Side-chain choices for a minibinder against a restriction endonuclease

A phenylalanine on a helix of the target, a bacterial restriction endonuclease, is surrounded by side chains of a 64-residue helical minibinder. Every structure and outcome here is computed, and nothing is measured.

Target sequence: MSVYIRVELQRQIRDCFGECCAYCRTAEFLTAMTFEFEHIIPLAVGGETVFENLCFACPSCNRYKGDRQTAIDSESGETVALFHPQEQVWGQHFSWSEMGTEMRGLTTVGRATIVGLQMNRPALMRARAMWVKLDEHPPKLT

Starting binder: MSELAKAYMTILKNYNRLNGKSPGALAFFKKMGRKLEEYSSELSEEDYKIVLKEIKKLIKEASQ

A model of the two together, with the target as the first chain:
């Protein structure tokens, strides 16, 4: 069940994330998708509809995340919390490969989140390659 | 249509839908036109004409 989010709160969230996905950093205008205002801690487990618990996310990241709050780091085998877009700094957990097409995890959280949300799936990496050619990826500012 | 041309058309259409009336739209579409010339050798003549036609339409609309 979706909860109504006031237009001013939607604007604040969209601006906070620069109209980019909080997780994969894809800019909304690069895609044919309409990005979503999503609960970082899901409503299903008691998350509140407040600025600190909302992010701007592409439908793909949102779908892969679902109601999960954890994922497995493929290198360590540890179960860790997913990246928290409001409380953690993206650049401390992720970076871009030299070609810009692959997202690299810098921490257990970053690696687990990339795999859990499938942020290096082949279709997305192919799209990033085209966006790099057009000087629209990787994002310069967050 | 090639992957590059498809990416162009998607970006143009979605940027226009989201930001077509914004103050930066004209500048963005003009930038996309300059990039099209830069990458013209990577596109078939057909794909180039399709993308160019769309960019010109969007520049005209953004100028009004």
């Amino acid at each position: 069940m979706s909860v109504y989010i006031r237009v001013e709160l939607q604007r604040q969230i969209r601006d906070c994330f620069g109209e980019c996905c909080a997780y994969c950093r894809t800019a909304e205008f690069l895609t044919a998708m309409t990005f979503e205002f999503e609960h970082i801690i899901p409503l299903a487990v008691g998350g509140e509809t407040v600025f600190e618990n909302l992010c701007f996310a592409c439908p793909s990241c949102n779908r892969y995340k679902g109601d999960r709050q954890t994922a497995i780091d493929s290198e360590s085998g540890e179960t860790v919390a997913l990246f928290h877009p409001q409380e953690q700094v993206w650049g401390q957990h992720f970076s871009w490969s030299e070609m810009g097409t692959e997202m690299r995890g810098l921490t257990t959280v970053g690696r687990a989140t990339i795999v859990g949300l499938q942020m290096n799936r082949p279709a997305l990496m192919r799209a990033r390659a085209m966006w790099v050619k057009l000087d629209e990826h990787p994002p310069k500012l967050t | 249509m090639s992957e590059l041309a498809k990416a162009y058309m998607t970006i143009l259409k979605n940027y226009n839908r989201l930001n077509g009336k914004s103050p930066g739209a004209l500048a963005f579409f003009k930038k996309m036109g300059r990039k099209l010339e830069e990458y013209s050798s990577e596109l078939s003549e057909e794909d180039y004409k399709i993308v160019l036609k769309e960019i010109k339409k969007l520049i005209k609309e953004a100028s009004q």

The binder's first helix lies against that residue, Phe29, and against target Met130 and Leu134, while its second helix forms salt bridges with target Lys133 and Glu136. Each mutation is made in the incumbent, the best binder so far, and judged against it.

Problem: How does Leu18Lys, in the first helix, fare?

Solution: It ranks lower. Leucine rests against target Glu28 and Phe29. Lysine instead forms salt bridges with target Glu19 and Glu28 but approaches the like-charged target Arg14, and binder Leu4, Ala7 and Asn14 lose contacts. The new charge pairs apparently cannot repay the lost packing.

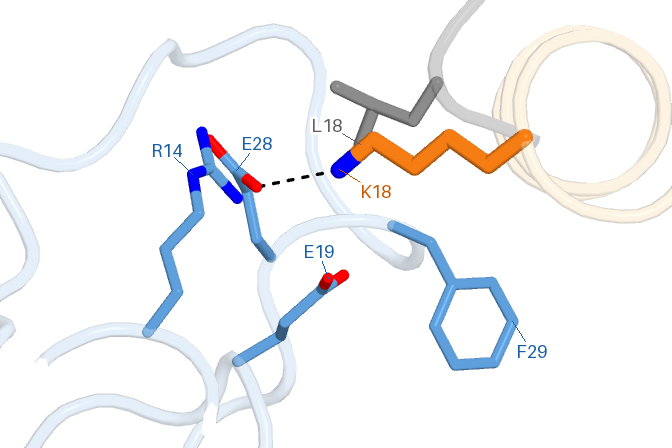
Leu18Lys, with the old side chain gray, the new one orange, and target Arg14, Glu19, Glu28 and Phe29 blue. Only one of the repeated predictions is pictured each time, with dashes for its possible hydrogen bonds; only those that persist from model to model count as bonds in the text.

Problem: What does the neighboring mutation Arg17His do?

Solution: It is computed to be unfavorable. Arginine only grazes target Thr34, and histidine keeps no lasting contact. Binder Asn14 also loses its hydrogen bond to the backbone of target Glu28.

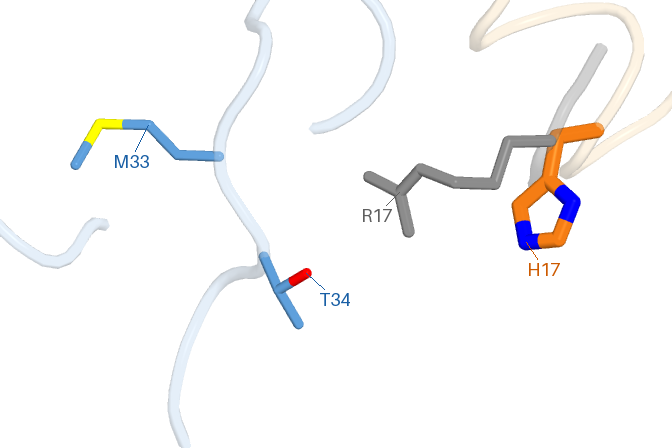
Arg17His beside target Met33 and Thr34.

Problem: How does Arg17Leu compare with the incumbent?

Solution: This mutant ranks far lower, and its placement on the target becomes uncertain. Arginine's faint contact with target Thr34 does not explain so large an effect, though the position may prefer a long, charged side chain.

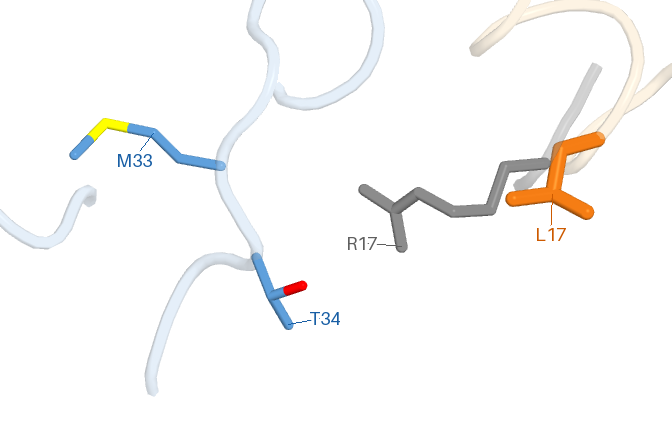
Arg17Leu beside target Met33 and Thr34.

Problem: What follows from Lys31Tyr, in the second helix?

Solution: The change is computed to be strongly unfavorable. Lysine forms a salt bridge with target Glu136, which neutral tyrosine cannot do, and no reliable bound arrangement emerges. The charge pair probably helps position this helix.

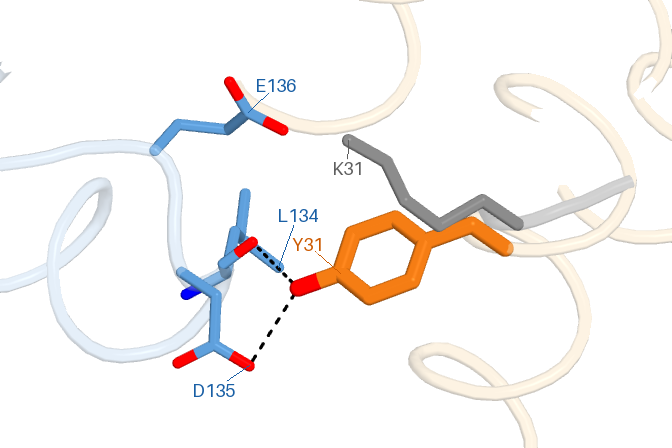
Lys31Tyr with target Leu134, Asp135 and Glu136.

Problem: Farther along that helix, how does Glu42Leu rank?

Solution: It ranks much lower. Glutamate pairs with target Lys133, whereas with leucine the binder has no well-defined position on the target. A hydrocarbon cannot complement the lysine's charge, which may account for the drop.

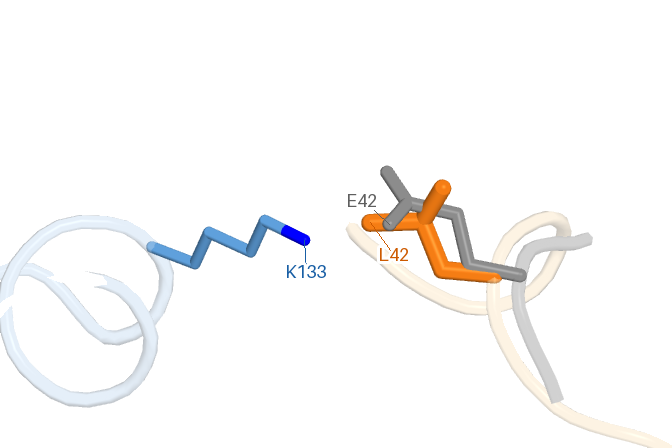
Glu42Leu with target Lys133.

Problem: What is the effect of Asn19Tyr, in the first helix?

Solution: It is computed to be strongly favorable, and the mutant becomes the incumbent. Asparagine scarcely reaches target Glu19 and Phe29. Tyrosine lies against both and hydrogen-bonds to Glu19. A large ring tipped with a hydroxyl seems well matched to a spot that is part aromatic and part acidic.

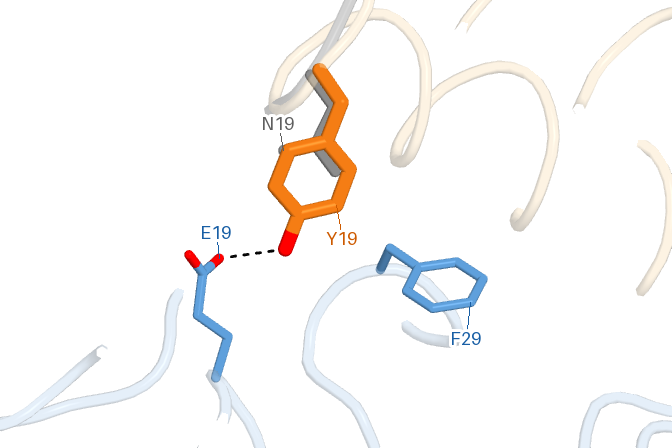
Asn19Tyr with target Glu19 and Phe29.

Problem: With Tyr19 in place, how does Ser40Arg in the second helix fare?

Solution: It ranks higher and is carried forward. Neither serine nor arginine touches the target consistently, so the contacts leave the gain unexplained.

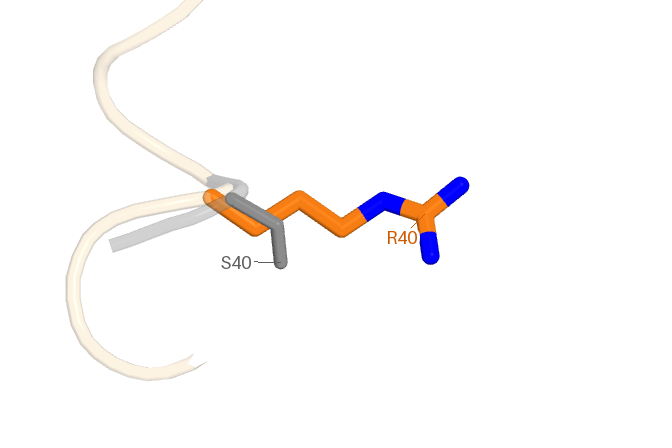
Ser40Arg, with no target residue near enough to draw.

Problem: What happens with Phe28Gly, in the second helix?

Solution: The mutant ranks far lower. In the incumbent, binder Phe28 leans on target Phe29 and Glu136, and glycine holds neither contact. Binder Lys31 also loses its salt bridge, and Glu3 its contact with target Met130. Removing the side chain may leave a gap and loosen the helix.

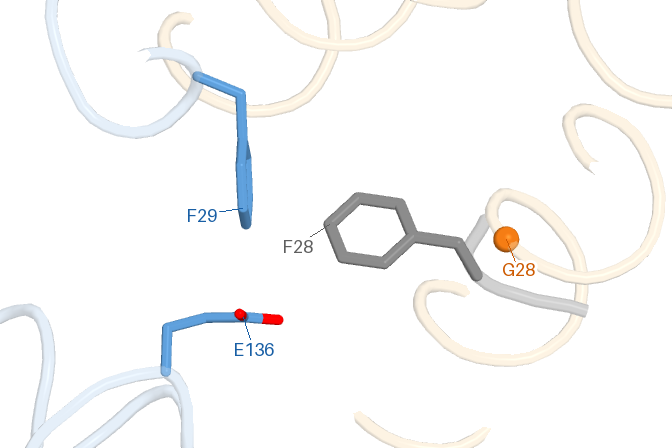
Phe28Gly with target Phe29 and Glu136.

Problem: Where does Tyr8Met, in the first helix, rank?

Solution: It ranks higher and joins Tyr19 and Arg40 in the incumbent. Both side chains contact target Leu134, and binder Lys35 gains a hydrogen bond to the backbone of target Lys133. A flexible chain may fit against the leucine more easily than a rigid ring.

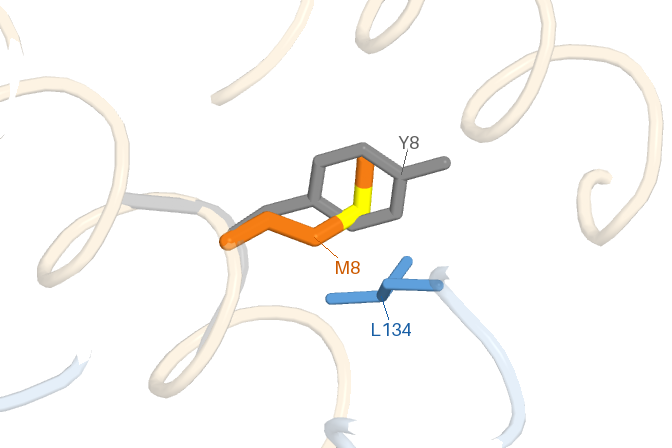
Tyr8Met with target Leu134.

Problem: What does the second-helix charge reversal Lys35Asp do?

Solution: The ranking hardly moves, and Lys35 stays. Aspartate still touches target Leu134 but gives up the backbone bond to Lys133, and faces target Asp135 with a like charge in place of a salt bridge. A new hydrogen bond from binder Lys31 to the Leu134 backbone may compensate.

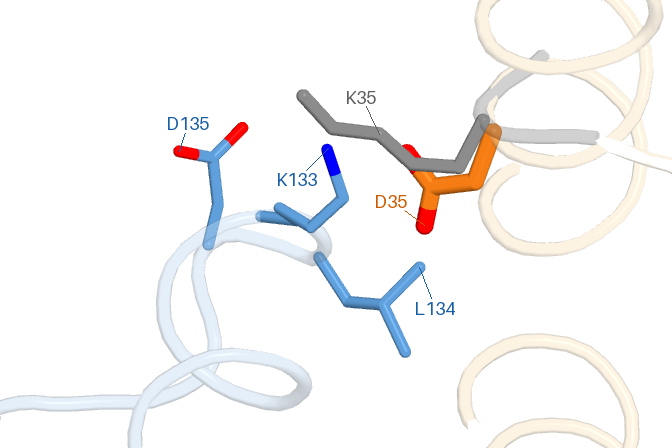
Lys35Asp with target Lys133, Leu134 and Asp135.

Problem: How does Glu3Ile, at the start of the first helix, compare?

Solution: It is computed to be neutral and is not kept. Both residues rest on target Met130, so a more hydrophobic side chain appears to add little.

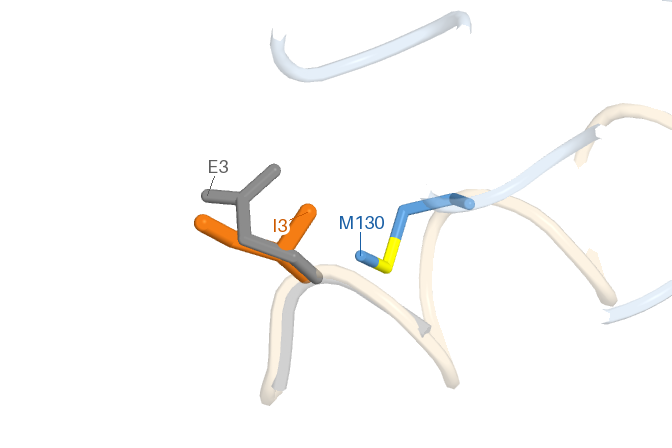
Glu3Ile with target Met130.

Problem: What results from Phe28Arg?

Solution: It ranks about level, leaving the incumbent in place. Arginine preserves the contact with target Phe29 and adds a salt bridge to Glu136, while binder Met32 reaches target Leu134. Its long chain may stand in for the ring, although the extra contacts bring no net gain.

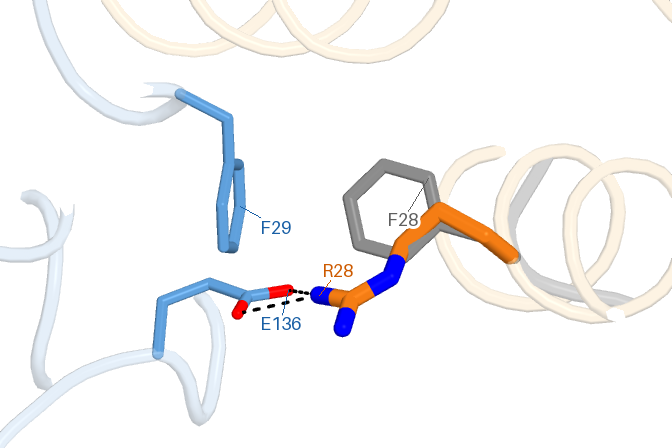
Phe28Arg with target Phe29 and Glu136.

Problem: How does Met8Gln fare?

Solution: The two designs rank about equally, and Met8 remains. Glutamine, similarly slim and flexible, also lies against target Leu134. Binder Lys35 loses its contacts with target Lys133 and Asp135, which suggests that methionine's earlier gain owes more to shape than to the Lys35 hydrogen bond.

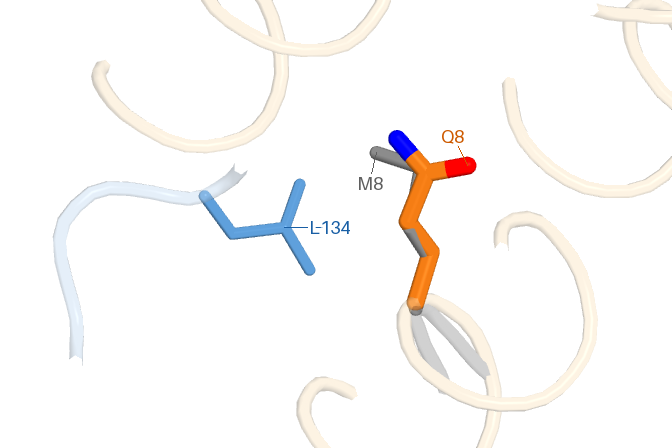
Met8Gln with target Leu134.

Problem: What is the effect of Arg17Lys?

Solution: It is computed to make little difference, so Arg17 stays. Arginine brushes target Met33 and Thr34 in this incumbent, and lysine brushes only Thr34. Set beside histidine and leucine, this hints that length and positive charge matter more here than direct contact.

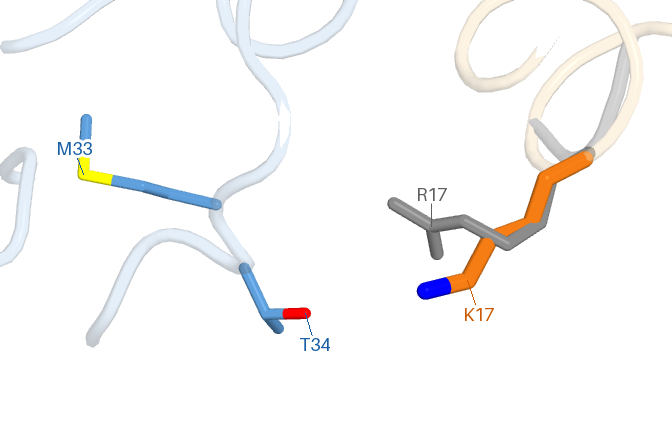
Arg17Lys beside target Met33 and Thr34.

Problem: Where does Phe28Ile rank?

Solution: It roughly ties with the incumbent and is not adopted. Isoleucine loses target Phe29 and just skims Glu136. Binder Leu4 gains contact with target Lys133, and binder Lys31 hydrogen-bonds to the backbone of target Leu134 and Asp135. Given the glycine and arginine results, position 28 seems to need bulk but not necessarily a ring.

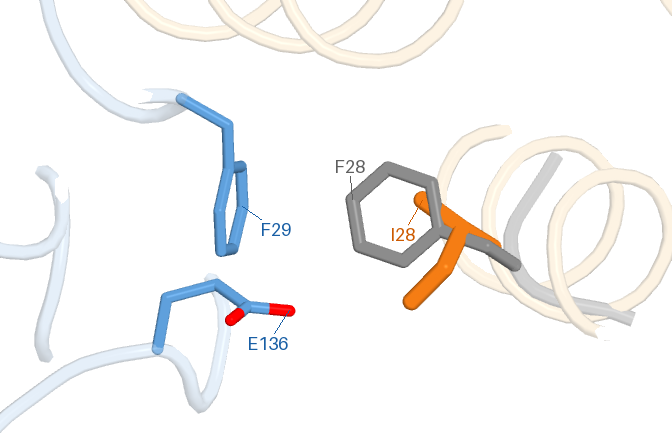
Phe28Ile with target Phe29 and Glu136.

Problem: What does Lys31Arg do?

Solution: The rank is essentially unchanged, and Lys31 is retained. Either residue forms the salt bridge with target Glu136. The contrast with tyrosine points to positive charge as the requirement.

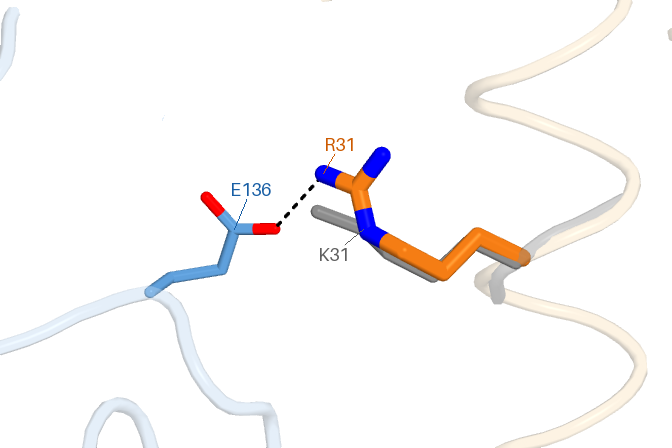
Lys31Arg with target Glu136.

Problem: How does Glu3Phe compare?

Solution: It is computed to be neither favorable nor unfavorable, and Glu3 stays. The ring sits against target Met130 as glutamate and isoleucine do, so this position appears tolerant of very different chemistry.

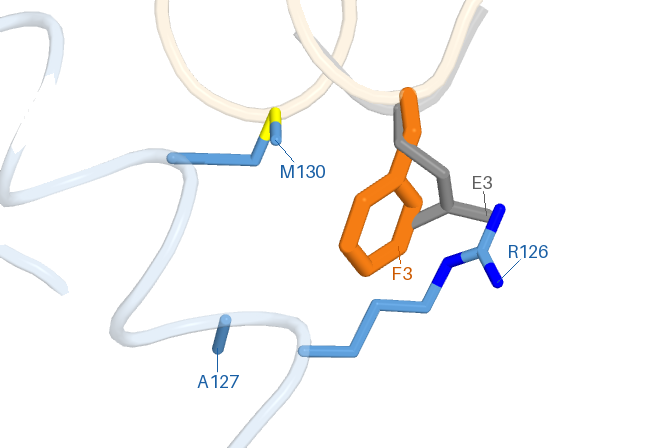
Glu3Phe with target Arg126, Ala127 and Met130.

The best design overall, Tyr8Met/Asn19Tyr/Ser40Arg, ranks far higher than the start and has a well-defined predicted interface.

Final binder: MSELAKAMMTILKNYNRLYGKSPGALAFFKKMGRKLEEYRSELSEEDYKIVLKEIKKLIKEASQ

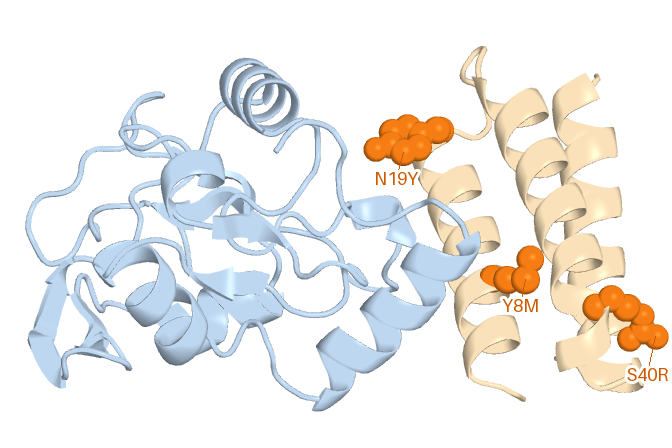
The final complex, with the target pale blue, the binder pale orange, and side chains that differ from the start as orange spheres.

The predictions favor a binder that covers two hydrophobic patches. Around target Phe29 sit binder Ile11, Asn14, Tyr15, Leu18, Tyr19 and Phe28, with leucine preferred to lysine at 18 and a tyrosine at 19 that also reaches target Glu19. Over target Met130 and Leu134 lie binder Leu4, Ala7 and a slim, flexible residue at 8. Beside this patch, the predictions favor a positive charge at binder position 31 for target Glu136, and glutamate at 42 for target Lys133.

They also favor arginine or lysine at binder position 17 and arginine at 40, despite little or no contact, while positions 3 and 35 tolerate the changes tried. The changes to avoid are hydrophobic or aromatic replacements for the charges at 17, 31 and 42, lysine at 18, and glycine at 28.